Minibinder design against a Mytilus LRP1-like beta-propeller protein

The target is a prolow-density lipoprotein receptor-related protein 1-like beta-propeller domain-containing protein from Mytilus, and the sequence used may be just one domain of it. The binder is a helical minibinder of 93 residues.

Target sequence: MNYLFYSLGLQNKLIYSTKNTIKEIDLRSGSISVLLANLGSDIYSLDCDYTNGYIYFPRHNLDVISRFRYPADKPYTVNNVTTAAQPISLVIDPLYENVYWTELYTGKICRCNLKGLDKACILQDDRLYAITLDHRNRWLYYSTFGTTRKIRRVRLNGSEKQTIIDSVEVTGLGIDTNRQLLYYMIHDKGELKSSSLNGTNIIDVFSTNKNQTSIGIYVYDSNIYCTNGLQLLKVTSSQAATAYVIHADTEQTLGVLLYDEMGRYKPNWPFQNLKNYG

Starting binder sequence: DSDEDRRRRSRRRRHRVFDRLFFLYLRLLREISRSSSSSSDREKKSDKLSESFDKRFDGLKDANKNFDDEEFFKVAKKALKNLIDAYDKIIRS

Structure prediction before any mutation:
Amino acid sequence: MNYLFYSLGLQNKLIYSTKNTIKEIDLRSGSISVLLANLGSDIYSLDCDYTNGYIYFPRHNLDVISRFRYPADKPYTVNNVTTAAQPISLVIDPLYENVYWTELYTGKICRCNLKGLDKACILQDDRLYAITLDHRNRWLYYSTFGTTRKIRRVRLNGSEKQTIIDSVEVTGLGIDTNRQLLYYMIHDKGELKSSSLNGTNIIDVFSTNKNQTSIGIYVYDSNIYCTNGLQLLKVTSSQAATAYVIHADTEQTLGVLLYDEMGRYKPNWPFQNLKNYG
Amino acid sequence: DSDEDRRRRSRRRRHRVFDRLFFLYLRLLREISRSSSSSSDREKKSDKLSESFDKRFDGLKDANKNFDDEEFFKVAKKALKNLIDAYDKIIRS
């Protein structure tokens, strides 16, 4: 099979946020478009519902979870999904059609369905920040700050809370489902690390060695996309990890999402291997 | 504008203070990591800063429940200053 014809027909987009703006980069052409501006809040996290064609994002200064149809023709329209107390990071579970988020003020992980109904908070912990989903094994991974400063995981109903990695200050989390690895960004120095899903076998993947704040991370197809200062980085997950700058913005980059245009045409994209749990 | 709208704006203004305190804490954690000579030194200093942050954040939550805006924002300003002062003391020790 000649897979080059399939990849040449569709182009991945990098969706990212700055202070109150969401932008896209066409990775083939390098063209940059502003999707939304004047959002009234910094945007620290983005995730996609491929099935219904929406991007979800928290507006923590406005205490709402919002979404917009994507892809779509301009102008893009922002709709509020539900209220949330200073939501900072979110993740979509496409299998059960829920969005999960962390709240800075309450220290809770909460969820609702993708239409904003059936809202519930599944646990309370300390100062919460990052969240991601292990789609295959059905764990939420999240980070805490303050004296706790850990990575923990829970079941999607909040049970079976476990500490995975202790004494780390983490602003970004991602799961490589194919390799069964946890990636995490330590906010100081831009240190990216990986571990087994239970927190063992910690490996230093990459460090910028720069005095810049790294915030967002998104793992796709064994590549890691990061925000760092004004930059968007791509880090390959090979043994000799390499990184290059995709783009340097004029404002601090915050959240990042790789949008694969093939995702609209496949069930459970990008998680097509859910029924083959190894 | 309605009374409900004014209360909503006040809650949002107060919540932004919690953001400021949290992101100040993150910046100061980064400065500790940049200036520390070892992993053990970094961890000790980060623990001390994190204790101060938790105290200030919890104090702000109490103030948010009990005080009007004028008193709340006085407490908020002090919390931010006290976190910076704690950091300064930590790096000098």
């Amino acid at each position: 099979m000649n897979y080059l014809f399939y990849s040449l027909g569709l182009q991945n987009k990098l969706i990212y946020s700055t202070k109150n703006t969401i932008k896209e980069i066409d990775l083939r052409s390098g063209s940059i478009s502003v999707l939304l501006a004047n959002l009234g809040s910094d945007i620290y996290s983005l995730d996609c519902d491929y099935t219904n064609g929406y991007i979800y994002f928290p507006r923590h200064n406005l205490d709402v979870i919002s979404r917009f149809r994507y892809p779509a023709d301009k102008p893009y329209t922002v709709n509020n999904v539900t209220t949330a107390a200073q939501p900072i990071s979110l993740v979509i579970d496409p299998l059960y059609e829920n969005v999960y988020w962390t709240e800075l003020y309450t220290g809770k992980i909460c969820r609702c369905n993708l239409k904003g109904l059936d809202k519930a908070c599944i646990l309370q912990d300390d100062r919460l920040y990052a969240i991601t989903l292990d789609h295959r094994n059905r764990w939420l991974y999240y980070s805490t700050f303050g004296t706790t400063r850990k990575i923990r995981r829970v079941r999607l109903n909040g049970s079976e809370k476990q500490t995975i990695i202790d004494s780390v200050e983490v602003t970004g989390l991602g799961i490589d489902t194919n390799r069964q690895l946890l990636y995490y960004m330590i906010h100081d120095k831009g240190e990216l690390k990986s571990s087994s899903l239970n927190g063992t076998n910690i490996i230093d993947v990459f460090s910028t060695n720069k005095n810049q704040t790294s915030i967002g991370i998104y793992v796709y197809d064994s590549n890691i996309y990061c925000t760092n200062g004004l930059q968007l980085l791509k880090v390959t997950s090979s043994q000799a990890a390499t990184a290059y700058v995709i783009h340097a913005d004029t404002e601090q980059t915050l959240g990042v999402l790789l949008y694969d245009e093939m995702g609209r045409y496949k069930p459970n994209w990008p998680f097509q291997n859910l029924k083959n749990y190894g | 504008d309605s009374d409900e709208d004014r209360r909503r704006r006040s809650r949002r203004r107060r919540h932004r203070v919690f953001d400021r305190l949290f992101f100040l804490y993150l910046r100061l954690l980064r400065e500790i990591s940049r200036s520390s000579s070892s992993s053990s030194d970094r961890e000790k200093k980060s623990d001390k800063l994190s204790e101060s942050f938790d105290k200030r954040f919890d104090g702000l939550k109490d103030a948010n429940k009990n005080f009007d805006d004028e008193e709340f924002f006085k407490v908020a300003k002090k919390a931010l200053k006290n976190l910076i002062d704690a950091y300064d003391k930590i790096i000098r020790s």

The site consists mostly of loops, with a few helix and strand residues. It combines hydrophobic and aromatic side chains (target L104, Y105, Y129 and F145) with charged ones (target D63, R127, R149, E169 and D188), and the binder meets it with helices 1 and 2. All structures and binding effects described here are inferred by computation, and none has been measured. Each variant is built on and compared with the parent, meaning the best design so far. Mutations always refer to the binder.

Variant 1. H15N, in helix 1, is predicted to improve binding. The histidine hydrogen bonds to target D63, makes a backbone hydrogen bond with Q86, and rests against Q86 and Y105. Asparagine keeps only the packing on Q86, but binder F18 and D19 gain hydrogen bonds to target Y105, while binder S50 and N64 each lose a hydrogen bond. The smaller side chain may let helix 1 settle more closely around Y105. This variant becomes the parent.

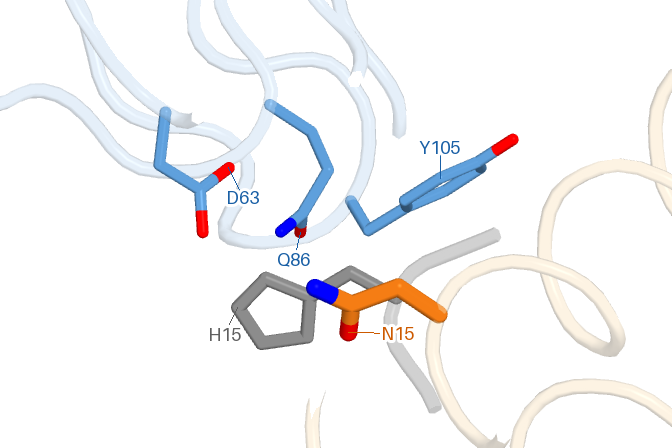
H15N with target D63, Q86 and Y105, showing the old side chain in gray, the new one in orange and target residues in blue. The close-ups each come from a single predicted structure, whose polar contacts are dashed; some don't hold up in repeat predictions, and the text doesn't count them.

Variant 2. With R42L and F57Y, both in helix 2, predicted binding is much weaker. Leucine still touches target K189 and removes a like-charge pairing with it, but cannot replace the arginine's salt bridge to D188. Tyrosine at 57 keeps the phenylalanine's contact with target R127 and loses the one with Y105. The hydrogen bonds from binder F18 and D19 to Y105 also disappear. Either mutation could contribute, and neither is kept.

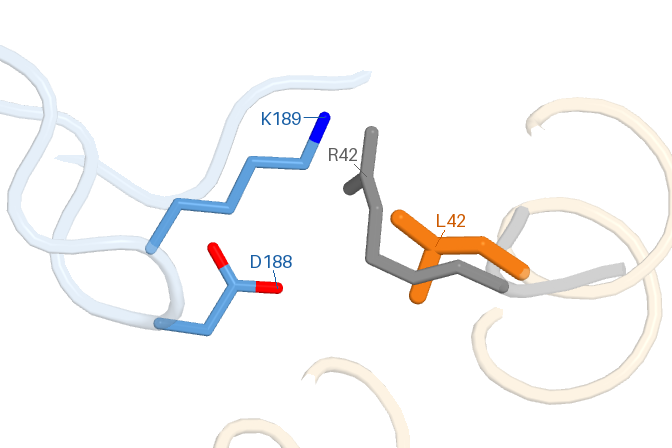
R42L with target D188 and K189.

Variant 3. The pair F18W and F57Y ranks lower than the parent. In helix 1, tryptophan reaches target Q86 as well as Y105, but lacks the backbone hydrogen bond that F18 makes with Y105. Y57 now hydrogen bonds to the backbone of target L104 and Y105 while giving up its packing on Y105. Binder D19 again loses its bonds to Y105. Both variants containing F57Y disturb this network, which casts suspicion on the tyrosine without isolating its effect.

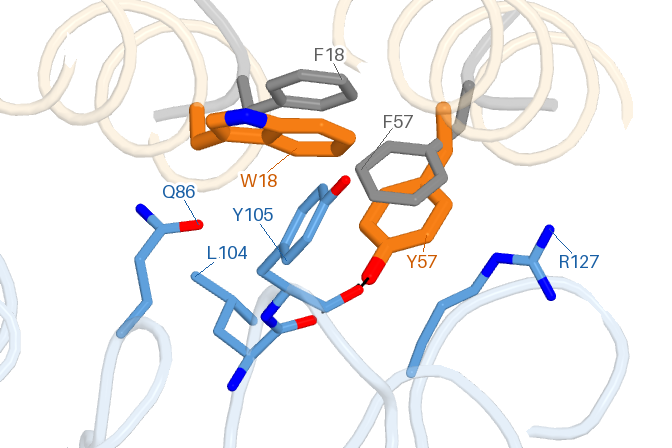
F57Y and F18W with target Q86, L104, Y105 and R127.

Variant 4. R34D leaves predicted binding essentially unchanged. The arginine in helix 1 hydrogen bonds to target N211, whereas the shorter aspartate only grazes K210 and N211. Binder R30 picks up contact with N211, and binder R42 loses its salt bridge to D188. Tolerance of a charge reversal suggests that position 34 contributes little. It also cautions against blaming the lost R42 salt bridge alone for variant 2. The parent stays.

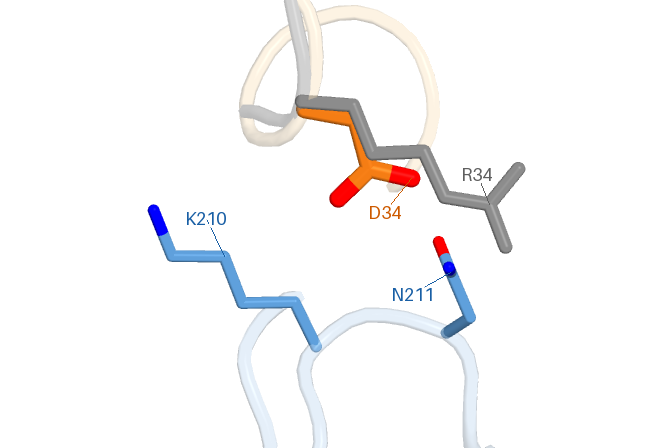
R34D with target K210 and N211.

Variant 5. S50W is computed to be strongly unfavorable. The serine in helix 2 lies against target G146 and T147. Tryptophan keeps both contacts and adds R149, but binder Y25 loses its packing on F145 and G146 and its hydrogen bond to the G146 backbone. The bulky ring probably crowds this loop and pushes Y25 off it, so a local gain comes at the expense of the neighboring helix.

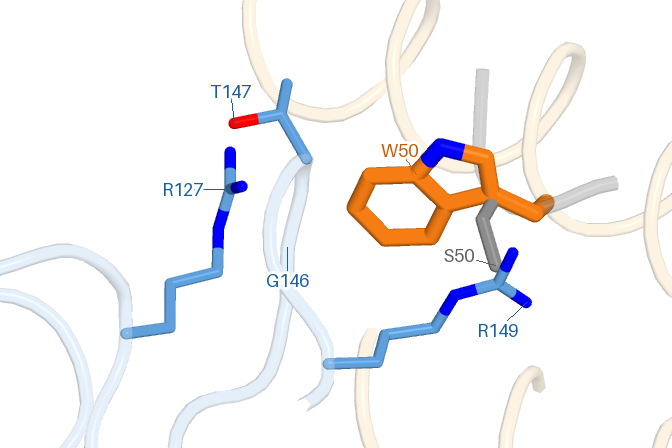
S50W with target R127, G146, T147 and R149.

Variant 6. E43Q ranks about level with the parent. The glutamate in helix 2 has only marginal contact with target R149 and S167. Glutamine forms a hydrogen bond to S167, while binder L29 loses contact with E169. A polar bond at this probably exposed edge may gain little over a bond to water. The mutation is not carried forward.

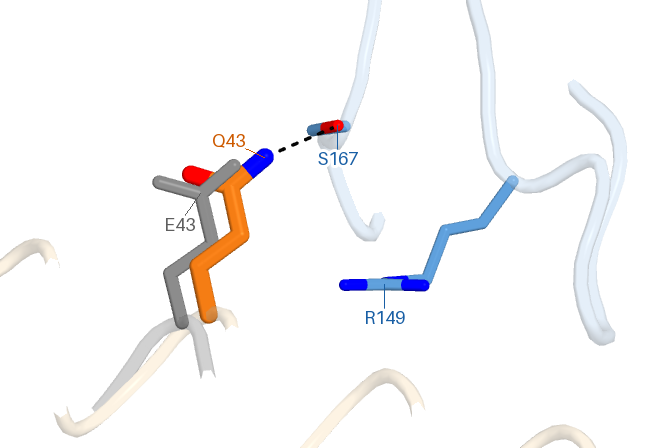
E43Q with target R149 and S167.

Variant 7. Together, R34Q and F53K are predicted to impair binding severely. In the parent, R34 hydrogen bonds to target N211, and F53 in helix 2 lies against R127 and G146. The variant cannot be placed reliably on the target, so its contacts are unknown. Because position 34 tolerates aspartate, F53K is the likelier cause: it would put a positive charge beside target R127 in place of an aromatic ring. That mutation is not tested alone, however.

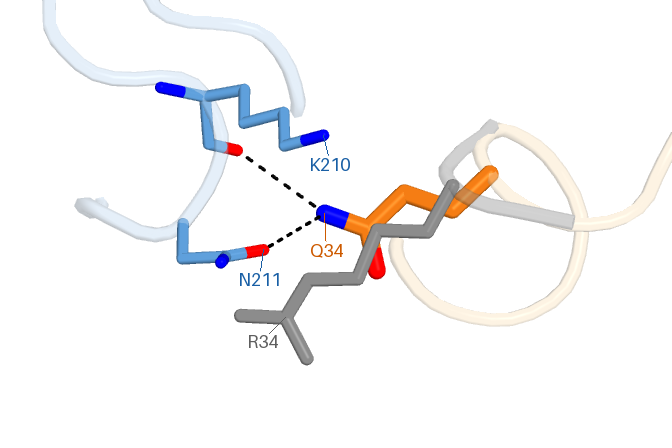
R34Q with target K210 and N211.

Variant 8. F57L with G59A is expected to enhance affinity. Leucine preserves the phenylalanine's packing on target Y105 and R127, and position 59 makes no stable target contact as either glycine or alanine. Nearby, binder K61 gains a hydrogen bond to the Y105 backbone, though it also approaches the like-charged R127. Leucine may fit the space better, and alanine generally stabilizes a helix relative to glycine, but the two effects cannot be separated. Both mutations enter the parent.

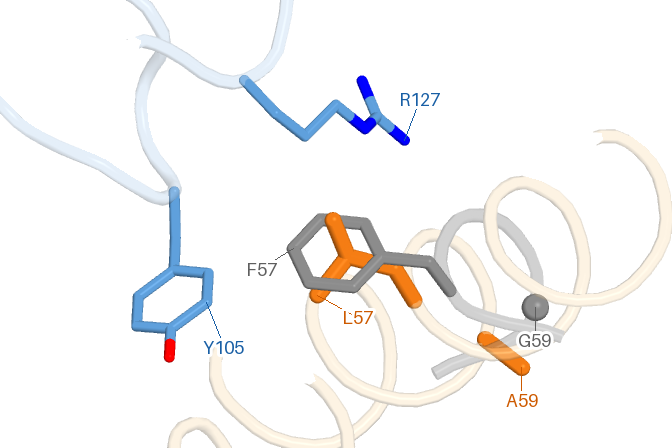
F57L and G59A with target Y105 and R127.

Variant 9. Predicted binding is weaker with R16S and F22W, both in helix 1. R16 only brushes target N61, and serine makes no lasting contact. F22 sits among target L104, Y105, Y129 and F145. Tryptophan touches the same residues, but binder F23 loses its contact with Y44. The larger ring may shift the helix without reaching anything new, although the loss of the arginine could also matter. The parent is retained.

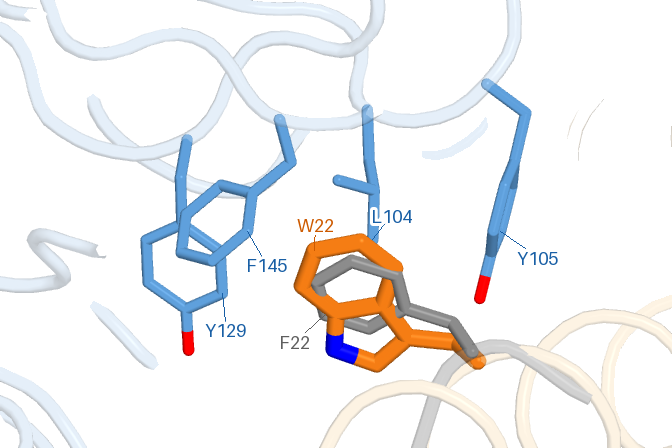
F22W with target L104, Y105, Y129 and F145.

Variant 10. F22P ranks far lower. It removes the ring that packs against target L104, Y105, Y129 and F145, and no dependable model of the complex results. Proline also lacks the backbone NH needed for helical hydrogen bonding, so the mutation probably both empties the hydrophobic center of the interface and distorts helix 1.

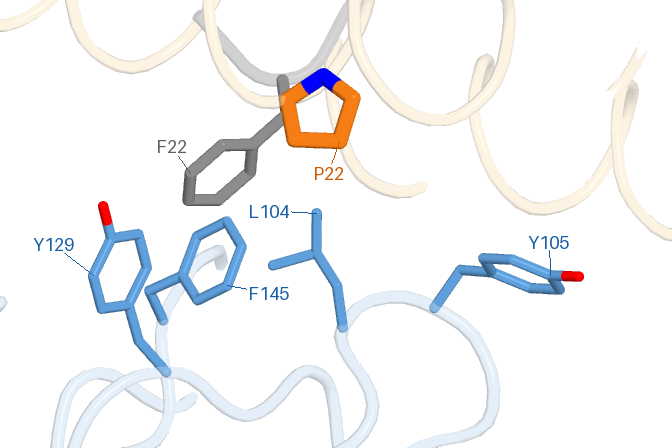
F22P with target L104, Y105, Y129 and F145.

Variant 11. F18Y is computed to be neutral. Tyrosine reproduces both the packing and the backbone hydrogen bond that phenylalanine makes with target Y105. Its hydroxyl finds no partner on the target, which suggests that the shared ring and backbone supply what this position needs. F18 stays.

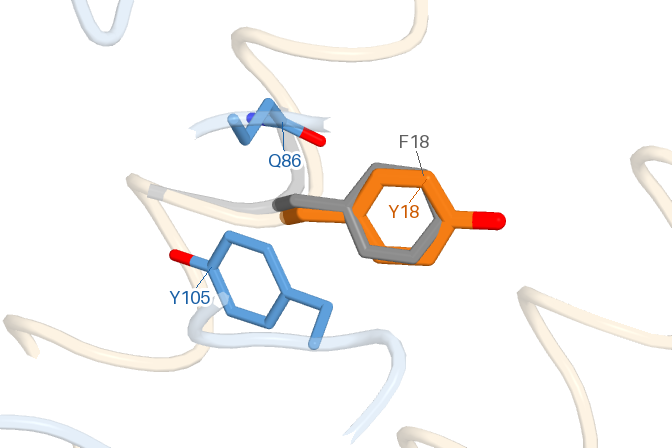
F18Y with target Q86 and Y105.

Variant 12. S50Y combined with L57Y is expected to reduce affinity sharply. The parent's S50 touches target G146 and T147, and its L57 touches Y105 and R127. With two tyrosines, the binder's placement is too uncertain to assign contacts. The result agrees with the crowding inferred for tryptophan at 50 and with the earlier variants carrying tyrosine at 57, but does not show how the cost divides between them.

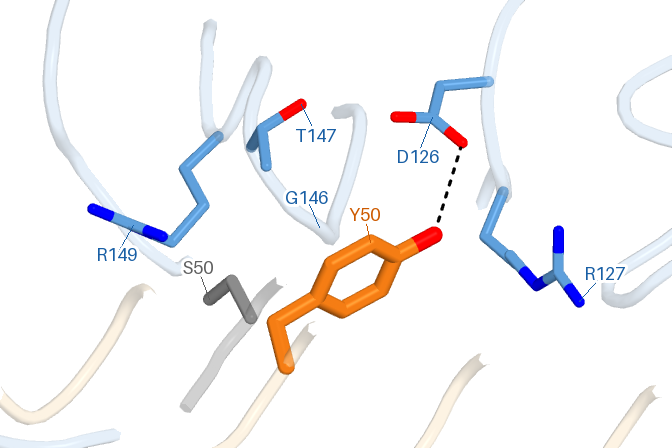
S50Y with target D126, R127, G146, T147 and R149.

Variant 13. For S46K, in helix 2, predicted binding is stronger. Serine scarcely reaches target R149 and E169, whereas lysine lies along E169 and forms salt bridges to both E169 and D188. Binder E43 trades a hydrogen bond to S167 for a salt bridge to R149, although it also comes near the like-charged E169, and S50 gains a hydrogen bond to the G146 backbone. A long, positive side chain appears well matched to this acidic pair. The variant becomes the parent.

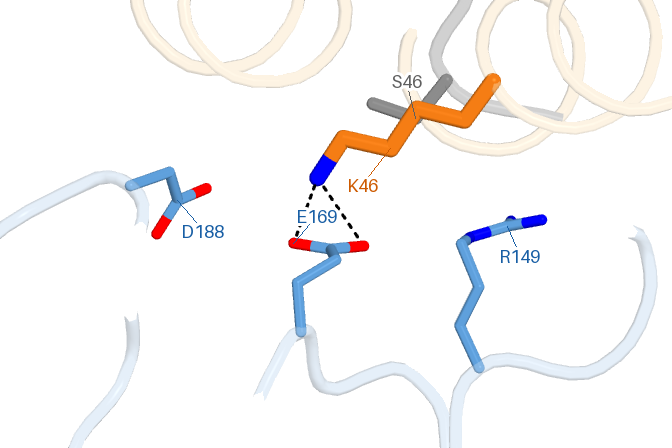
S46K with target R149, E169 and D188.

Variant 14. I84T makes no appreciable difference to the ranking. The position is in helix 3, and neither isoleucine nor threonine has a persistent contact with the target. The neutral outcome fits a residue away from the interface, and the mutation is not kept.

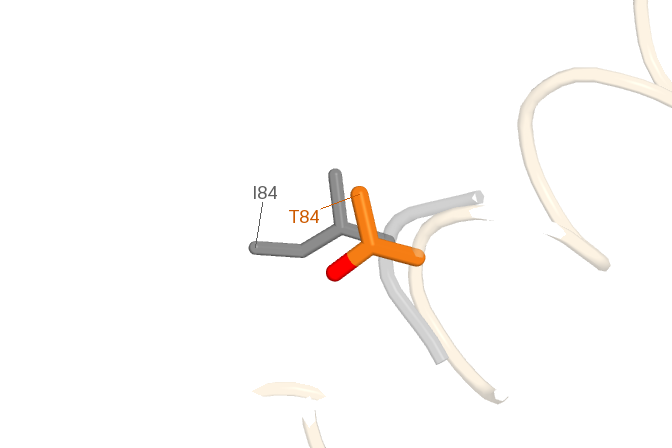
I84T, with no target residue close enough to be drawn.

Variant 15. L57D is computed to be unfavorable. Aspartate stays against target R127 and forms a salt bridge with it, but gives up the leucine's packing on Y105. Binder N15 also loses a backbone hydrogen bond with Q86, and S50 loses a hydrogen bond to R149. Nonpolar contact with Y105 seems to be worth more here than charge pairing with R127, consistent with the same contact being lost in variants 2 and 3. L57 stays.

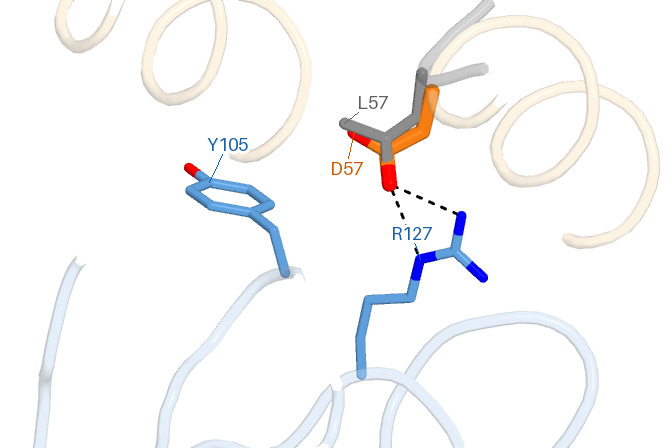
L57D with target Y105 and R127.

Variant 16. R11Q is expected to leave affinity about the same. The arginine, early in helix 1, rests against target D63 without forming a salt bridge, and glutamine only skims it. This peripheral contact appears dispensable despite the opposite charges. The parent is unchanged.

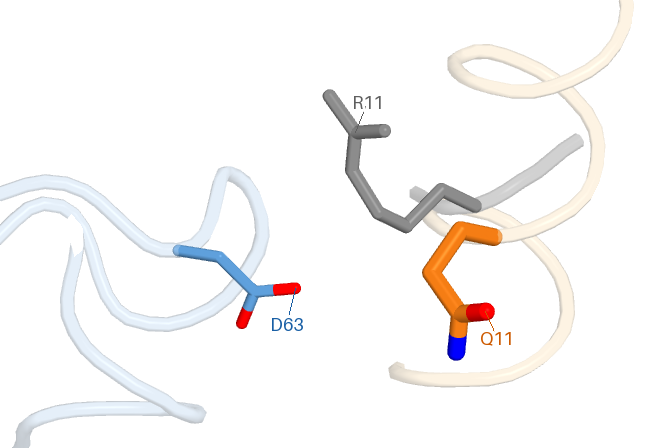
R11Q with target D63.

Variant 17. R12Q ranks alongside the parent. Glutamine keeps the arginine's packing on target L62 and adds a hydrogen bond to the backbone of G40. As with E43Q, an extra polar contact at the rim brings no predicted gain, and the mutation is not adopted.

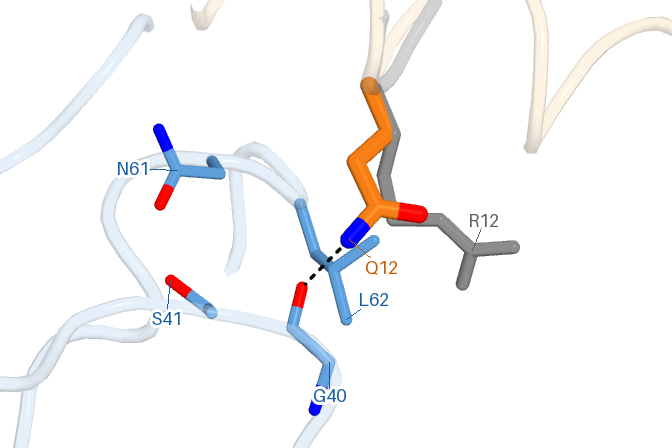
R12Q with target G40, S41, N61 and L62.

The best design overall is variant 13, which carries H15N, S46K, F57L and G59A. It ranks far higher than the starting design, and its interface is predicted with confidence.

Final binder sequence: DSDEDRRRRSRRRRNRVFDRLFFLYLRLLREISRSSSSSSDREKKKDKLSESFDKRLDALKDANKNFDDEEFFKVAKKALKNLIDAYDKIIRS

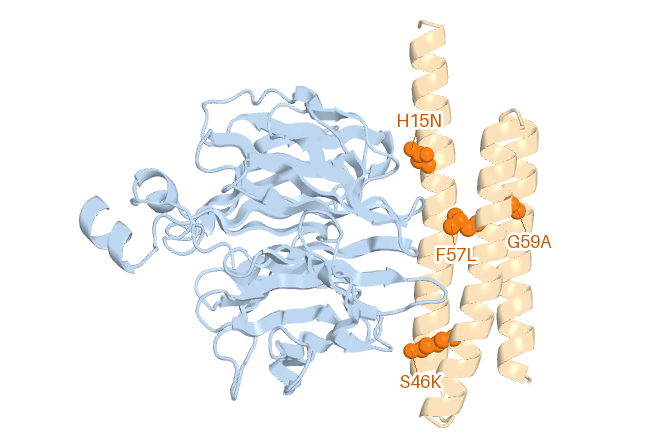
The whole final complex, with the target in pale blue, the binder in pale orange and the side chains that differ from the start as orange spheres.

The predictions favor a binder that covers the target's aromatic patch with closely fitting side chains. Binder F22 sits among target L104, Y105, Y129 and F145, supported by Y25 and L26 on F145 and by F23 on Y44. Target Y105 is best served by phenylalanine or tyrosine at binder position 18, hydrogen bonds from D19, and a nonpolar residue at 57. Asparagine is preferred to histidine at 15, and leucine at 57 is favored in combination with alanine at 59.

Around this center, the models favor lysine at binder position 46 to bridge target E169 and D188, with binder D47 and D54 pairing with target R149 and R127. Position 50 appears to need a small side chain against the G146 loop. Binder positions 11, 12, 34, 43 and 84 tolerate the substitutions tried. The predictions argue against proline at 22, tryptophan at 50 and aspartate at 57. Tryptophan at 18 or 22, tyrosine at 50 or 57, serine at 16, leucine at 42 and lysine at 53 are also suspect, although each appears only alongside another mutation.